The starting design was a 75-residue, three-helix minibinder, modelled against an LLM class flavin-dependent oxidoreductase from Acidimicrobiia. All structures and binding outcomes here were computed, not measured.

Target sequence: MADTGRDTPRPRLGVALACGPSDAVALAVEAERAGFDSVWTTEFSWRSATAPMAAIATATDRVAVGSAIAYALGRSPAILAAEARDIDELSDGRLILGLGSAQPARIRRWLGTDPTDIPARVTEVIESVRALWNLGEDPVSYYGRHVRVDIEATSGAYPPRRRDVPILLAAVNRRMLRVAGAVADGLIAHPIVDGSALRELVRPTLDAAAGSAGRTTAPLVAAMVIVVVDGDEERARRNAASQIAFYAQHPAYEPLMAHYGFVGASASIRDAASRGDWDAAVAAVPDPMIDRLSVAGPAGLVKARINARMEASGCDTLILHTPSMLMSDPHARASGDPSSTYRQHASRLIDAFAVSPRR

Starting design: SDEEKEELAEKFFEKLKEIYEDFYDKFPGKDLFDLDEDDYEEFNDKLDDLIMDYIKKGGKDPVVMDLLMFLDFVW

Modelled complex:
């Protein structure tokens, strides 16, 4: 019996903004004008995800404003819940709260908090944040293993714009995928998870956890994809390969490499990188790996391939990710202003998808 | 000095290779997808310590600096 057509809705289109707040606001305005459905901030050691989201919320009228990601363990749950409701109010209900745990060393060294029992800690953050959105004439108490909240009823408190702000969780391993399925509203998938890995490796764990938690709707999925728009296709592919090589080195992604048939390539990449031969590491990324894990080339080719991925996706949102490894171009690094290279490429990506003016 | 900078980079990459080898020696044939944050803790701690020590000693290799940017997706 033949499939007579497409059964799933076309995913919405988003863009990641892995940059400082001024650039993130400017790029968010550009993305909205270009017709993107969502923009997604990031968090790092020297910049927050949430402050730029507030600025974007006031500078834009339509786009969903997401984080991919804000550190789940980087703030008290009370402050996280308060910031989220503020951003949701400022945006008139456009917030998507994307959380991630970070790895244990970052939790210990950067966030100054306990890096143990991460799945339970993240679970309790999500649960307590949702409980805190009910604060008003009734008190809020949450007593978990790791998170404690005990806040009296407050006269003058007003209800949040929404009590059902979507919470997505970034997850790779099965324990965190179960948290995303059972506790969050859905998942932010890693940029090197393609549609086949989503269906065959991710969805089985994600959806089973949702079912076991008694959920009646499938978890949302925000997928990401590495995109490089460059009129020089060879240069675009090399820049995409550089980003792939960085991810492929880490053993946490080896199950994905095995699924794709790239275990040999990832071992070669890791060997070259561990010798300090970055040119050889990038050269070890074979063409099939570039083709599968990225979309790189002139604007017309990128548009066509992203449109094809959206039609065959299996996700609710596809987030286009300009790689930070673009700041690794030797000339950009020598300039001392690698963020300018990122912004140029992010803006070029956004422009490639801009709705043409009426003739 | 140039000799000190060259030695610093050589030591970094020698240790990086050891960190990868130690991890794969510890988990041969395991389904790495079933590993969790605790199982990666030693690897991630060693890698982070190596990067931070390199930076503290004045290392500036852009590839090393970019490794910090991607550790957030390992969970």
């Amino acid at each position: 019996m033949a499939d007579t057509g497409r059964d799933t809705p076309r995913p919405r289109l988003g863009v990641a903004l892995a940059c400082g707040p001024s650039d993130a606001v400017a790029l968010a305005v550009e993305a909205e004008r270009a017709g993107f459905d969502s923009v997604w901030t990031t968090e790092f050691s020297w910049r927050s995800a949430t402050a730029p989201m507030a600025a974007i919320a006031t500078a834009t009228d339509r786009v969903a404003v997401g984080s991919a990601i804000a550190y789940a363990l980087g703030r008290s749950p009370a402050i996280l819940a308060a910031e989220a409701r503020d951003i949701d109010e400022l945006s008139d209900g456009r917030l998507i709260l994307g959380l991630g745990s970070a790895q244990p060393a970052r939790i210990r060294r950067w966030l100054g908090t306990d890096p143990t029992d991460i799945p339970a800690r993240v679970t309790e953050v999500i649960e307590s944040v949702r409980a805190l959105w009910n604060l008003g004439e009734d008190p809020v108490s949450y007593y978990g293993r790791h998170v404690r909240v005990d806040i009296e009823a407050t006269s003058g408190a007003y209800p949040p714009r929404r009590r059902d702000v979507p919470i997505l969780l970034a997850a790779v391993n099965r324990r965190m995928l179960r948290v995303a399925g059972a506790v969050a509203d859905g998942l932010i998938a890693h940029p090197i998870v393609d549609g086949s890995a989503l269906r065959e490796l991710v969805r089985p764990t994600l959806d089973a956890a949702a079912g076991s938690a008694g959920r009646t709707t499938a978890p949302l999925v925000a997928a990401m994809v590495i995109v490089v728009v460059d009129g020089d296709e060879e240069r675009a592919r090399r820049n995409a390969a550089s980003q792939i090589a960085f991810y492929a080195q880490h053993p946490a992604y080896e199950p994905l490499m095995a699924h794709y048939g790239f275990v040999g390539a990832s071992a070669s990449i890791r060997d070259a990188a561990s010798r300090g031969d970055w040119d050889a590491a990038v050269a070890a990324v074979p063409d099939p790996m570039i083709d599968r894990l990225s979309v790189a080339g002139p604007a017309g080719l990128v548009k066509a391939r992203i449109n094809a991925r959206m039609e065959a996706s299996g996700c609710d949102t596809l987030i286009l990710h300009t790689p930070s490894m673009l700041m690794s171009d030797p000339h950009a690094r020598a300039s001392g202003d690698p963020s300018s290279t990122y912004r140029q490429h992010a803006s070029r990506l956004i422009d490639a998808f801009a709705v043409s003016p009426r003739r | 000095s140039d000799e000190e900078k060259e030695e610093l980079a050589e030591k970094f990459f020698e240790k990086l290779k050891e960190i990868y080898e130690d991890f794969y020696d510890k988990f041969p044939g395991k389904d790495l997808f079933d590993l969790d944050e605790d199982d990666y803790e030693e690897f991630n701690d060693k890698l982070d310590d190596l990067i931070m020590d390199y930076i503290k000693k004045g290392g500036k290799d852009p590839v090393v600096m970019d490794l910090l940017m991607f550790l957030d997706f390992v969970w």

Helix 1 laid aromatic side chains against target P251, R270 and S274. The following loop and helix 2 presented acidic residues to target R174, R175, R108 and R109, while helix 3 reached target F44, F246, Y247 and W278.

## Round 1: positions 13 and 48

F to Q at position 13, with D to M at position 48, was predicted to impair binding. Binder F13 had rested against target S274, R275 and G276, and binder D48 had formed a salt bridge with target R109. The variant could not be placed reliably, so either loss may have mattered.

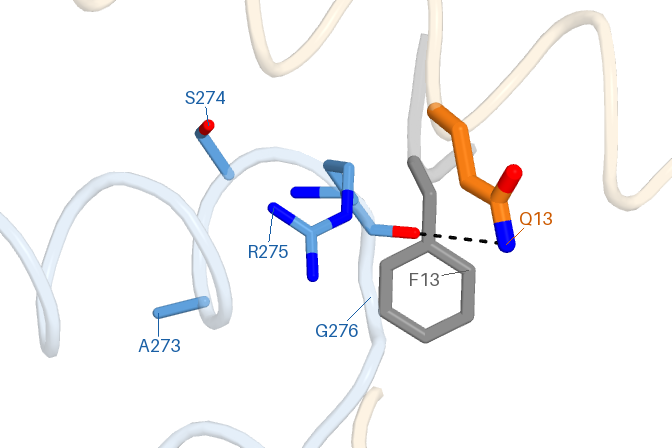
F to Q at position 13 near target S274, R275 and G276, with the old side chain gray, the new one orange and target residues blue. Only one of the repeated predictions is pictured each time, with dashes for its possible hydrogen bonds; the discussion ignores those that don't recur across predictions.

## Round 2: positions 20 and 44

Mutating Y to E at position 20 and N to T at position 44 greatly impaired predicted binding. Binder Y20 and N44 had hydrogen-bonded to target Q249 and H250, respectively. No dependable pose emerged, but the shorter replacements may have been unable to reach those partners.

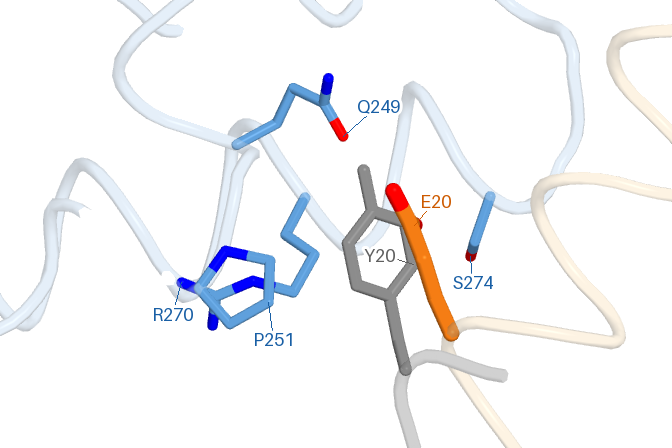
Y to E at position 20, beside target Q249, P251 and R270.

## Round 3: positions 24 and 73

Y to F at position 24 and F to Y at position 73 left predicted binding about the same. Binder F24 still touched target P251, E254 and R270, without the tyrosine's hydrogen bonds. In helix 3, position 73 exchanged a backbone hydrogen bond to target Y253 for contact with target I69 and A170. Neither mutation was kept.

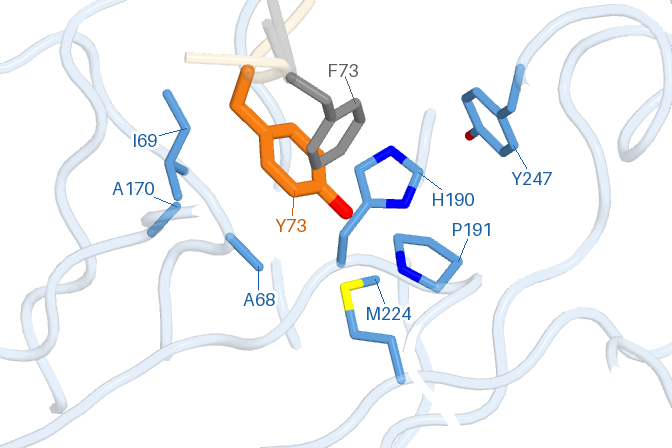
F to Y at position 73, among target I69, A170 and Y247.

## Round 4: position 66

Alone, D to M at position 66 made little difference to predicted binding. This helix 3 residue gave up a hydrogen bond to target S328 and a salt bridge with target R333 to lie against target W278, M325 and P330. The trade of polar for nonpolar contacts appeared roughly even, and the start remained the running best.

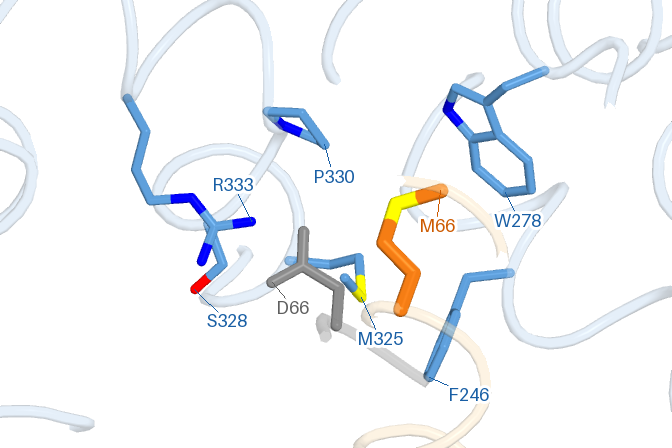
D to M at position 66, with target W278, M325, P330 and R333.

## Round 5: positions 36 and 71

With D to Q at position 36 and L to W at position 71, predicted binding was essentially unchanged. In the binder's loop, Q36 replaced a salt bridge to target R175 with a hydrogen bond. Binder W71, despite its bulk, only grazed the target, as the leucine had. Both were set aside.

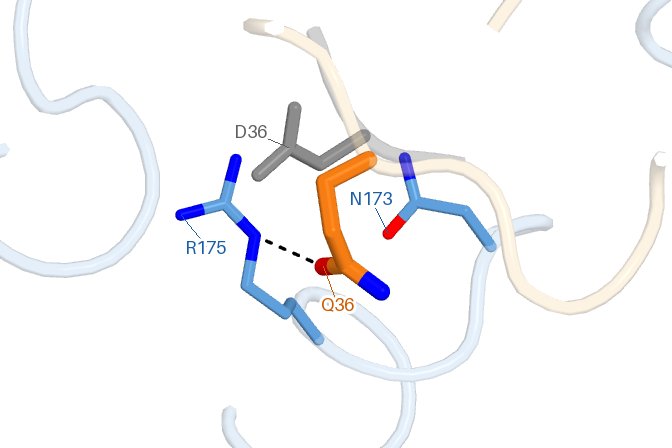
D to Q at position 36, next to target N173 and R175.

## Round 6: positions 23 and 24

F to Y at position 23 plus Y to L at position 24 was predicted to be about neutral for binding. Binder Y23 added target A252 to its contact with P251, and binder L24 retained the tyrosine's neighbours without its hydrogen bonds, suggesting those bonds were dispensable. The running best stayed as it was.

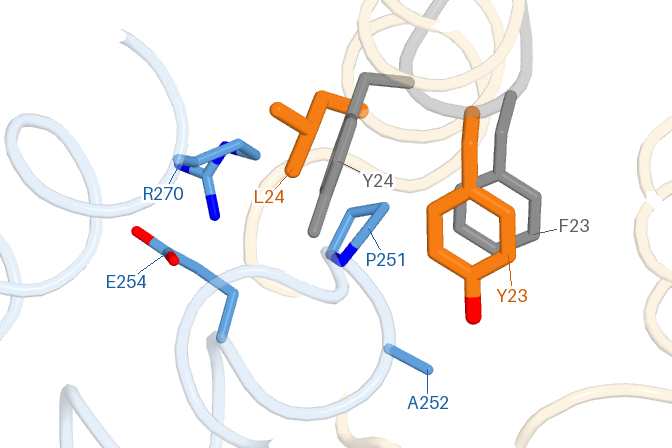
F to Y at position 23 and Y to L at position 24, near target P251, A252, E254 and R270.

## Round 7: positions 19 and 62

Together, I to L at position 19 and P to E at position 62 were predicted to impair binding. Binder I19 had made no consistent target contact, and binder P62 had only brushed target R333. The variant had no reliable pose, and the contacts did not explain the result.

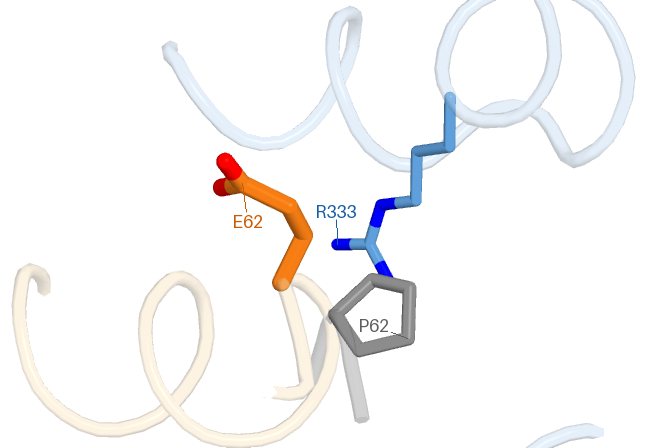
P to E at position 62, overlaid on the earlier design's pose near target R333.

## Round 8: positions 24 and 66

Combining Y to F at position 24 with D to M at position 66 was predicted to improve binding. Binder F24 stayed against target P251, E254 and R270, while binder M66 settled among target W278, M325, S328 and P330. Binder M52 and P62 also gained contact with target R109 and P330, respectively. Neither mutation had brought a gain in its earlier round, so the benefit may have needed both. This variant became the running best.

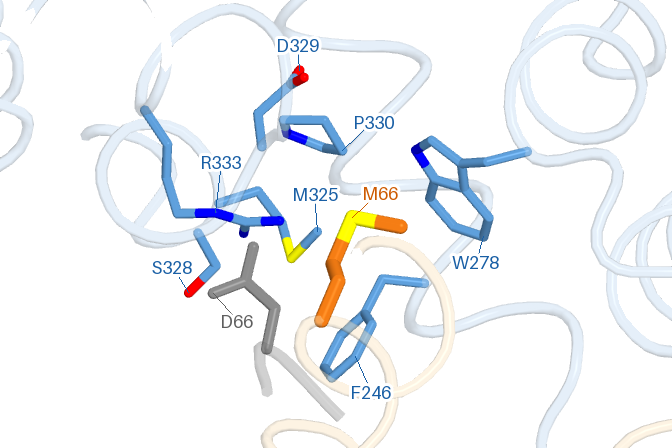
D to M at position 66, among target W278, M325, S328 and P330.

## Round 9: positions 33 and 41

F to W at position 33 and E to Y at position 41 improved predicted binding, and both were carried forward. The loop's larger W33 kept target R174, L201 and P255, added V172, N173 and L256, and hydrogen-bonded to the target backbone at R174 and A252. On helix 2, where E41 had lacked a stable partner, Y41 met target P104, T116 and I118 and hydrogen-bonded to the backbone of target P115 and D117. Both side chains pair a broad ring with a polar group, and either could have supplied the gain.

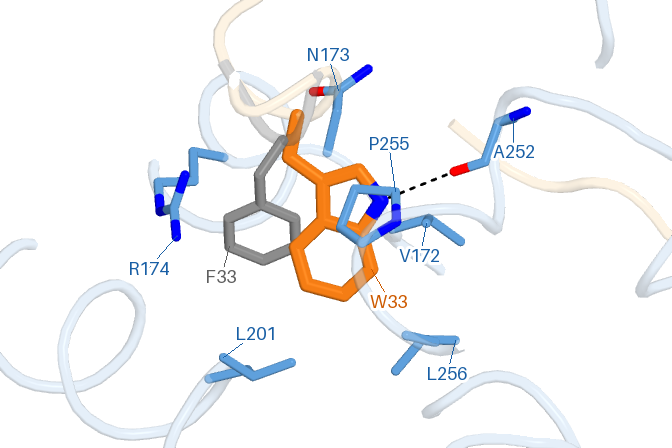
F to W at position 33, surrounded by target V172, R174, L201, A252 and P255.

## Round 10: position 62

The single mutation P to M at position 62 was predicted to impair binding severely. Binder P62 had touched target P330, whereas the methionine met target M327. Proline's rigid ring may have set the local shape of helix 3, which would also fit the result with glutamate in round 7.

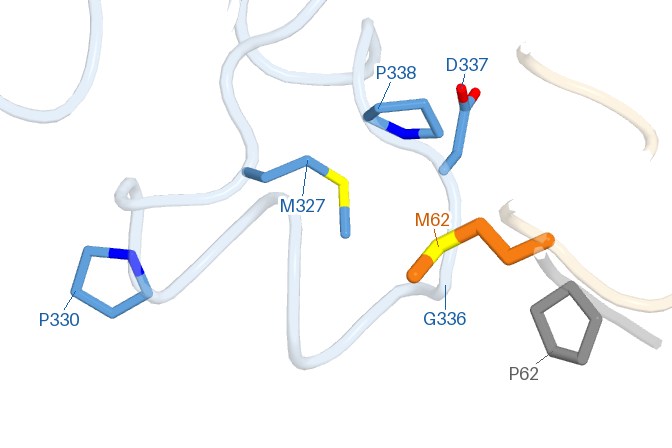
P to M at position 62, near target M327 and P330.

## Round 11: positions 28 and 70

Predicted binding improved with P to E at position 28 and F to L at position 70, giving a new running best. Binder F70 had touched only target H250 in the previous running best, while L70 reached target F246, Q249 and H250. Binder N44 regained its hydrogen bond to target H250, and binder D48 gained a salt bridge with target R106. Leucine may have fitted better, although loop position 28, with no lasting contact before or after, could have contributed through charge or flexibility.

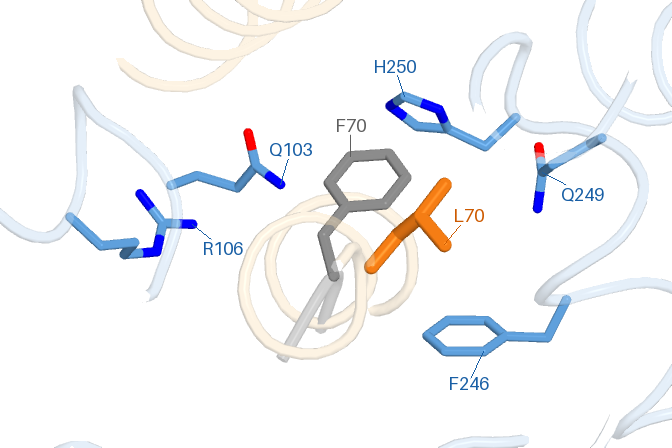
F to L at position 70, beside target F246, Q249 and H250.

## Round 12: positions 13 and 66

F to S at position 13, paired with M to I at position 66, impaired predicted binding. Binder S13 hydrogen-bonded to the backbone of target S274 but lost the ring's cover of target S274 to G276. Binder I66 kept the methionine's partners, although binder L68 and V74 lost backbone hydrogen bonds to the target. The missing ring was a plausible cause, as in round 1, but neither round isolated it.

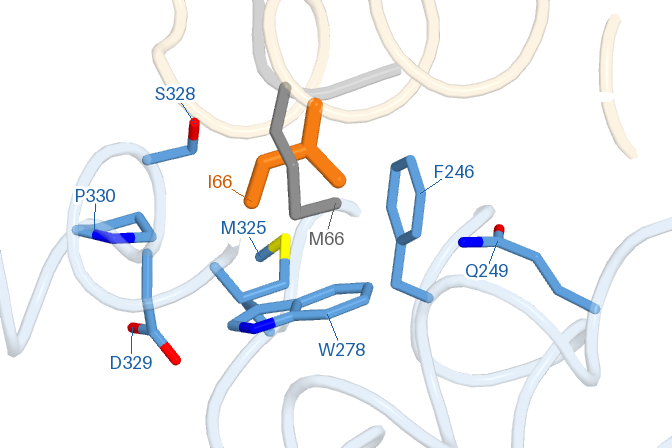
M to I at position 66, with target F246, W278 and M325.

## Round 13: positions 17 and 20

K to Y at position 17 and Y to T at position 20 were predicted to impair binding sharply. Position 17 touched target S274 either way. Binder T20, however, lost the hydrogen bond to target Q249 and scarcely reached target P251 and R270. Along with round 2, this suggested a need for tyrosine's reach, though both rounds included a second mutation.

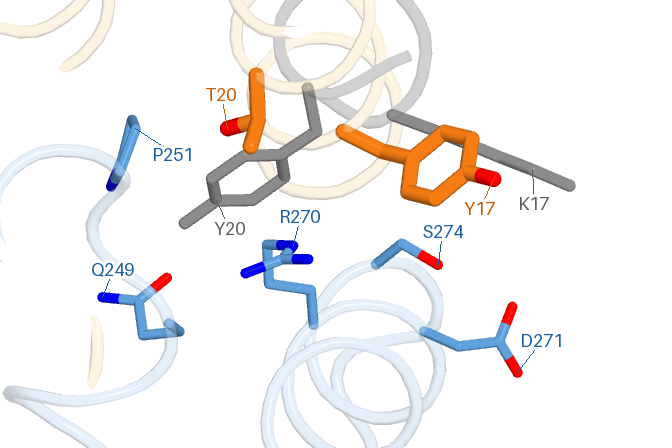
K to Y at position 17 and Y to T at position 20, near target Q249, P251, R270 and S274.

## Round 14: position 30

K to E at position 30 was predicted to improve binding and was kept. Neither side chain made a persistent target contact from this loop site. Elsewhere, binder W33 gained contact with target L177, binder Y40 with target N173, and binder E37 hydrogen-bonded to the backbone of target M176. The charge reversal may have suited the arginine-rich target surface or settled the loop, but no direct contact explained it.

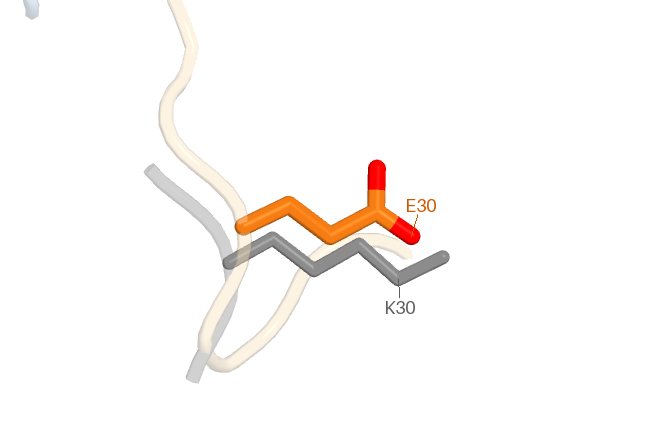
K to E at position 30, with no target residue close enough to draw.

## The best design and what the target favors

The round 14 variant was the best overall, with predicted binding far better than the start's. It carried the new residues F24, E28, E30, W33, Y41, M66 and L70.

Final design: SDEEKEELAEKFFEKLKEIYEDFFDKFEGEDLWDLDEDDYYEFNDKLDDLIMDYIKKGGKDPVVMMLLMLLDFVW

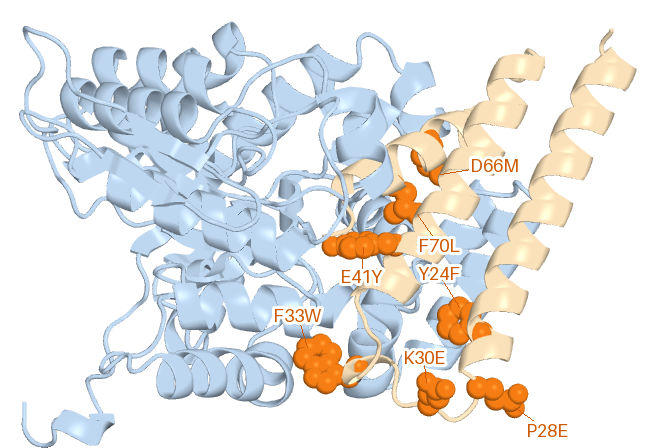
The final complex, with the target pale blue, the binder pale orange and side chains that differ from the start as orange spheres.

The predictions favored a helix 1 with phenylalanine at 13 over target S274 to G276, tyrosine at 20 reaching target Q249, and hydrophobic bulk at 23 and 24 against target P251. They favored large aromatics capable of hydrogen bonding at binder positions 33 and 41, tested only as a pair. On helix 3, the preferred set was proline at 62, methionine at 66 against target W278 and M325, and leucine at 70 beside target F246 and H250.

Acidic residues at binder positions 34, 36, 38, 45, 48 and 72 paired with target arginines in the final model, though most were never varied, and glutamate was preferred to lysine at 30. The predictions argued against replacing binder P62 and, on evidence from paired mutations only, against smaller polar side chains at 13 and 20.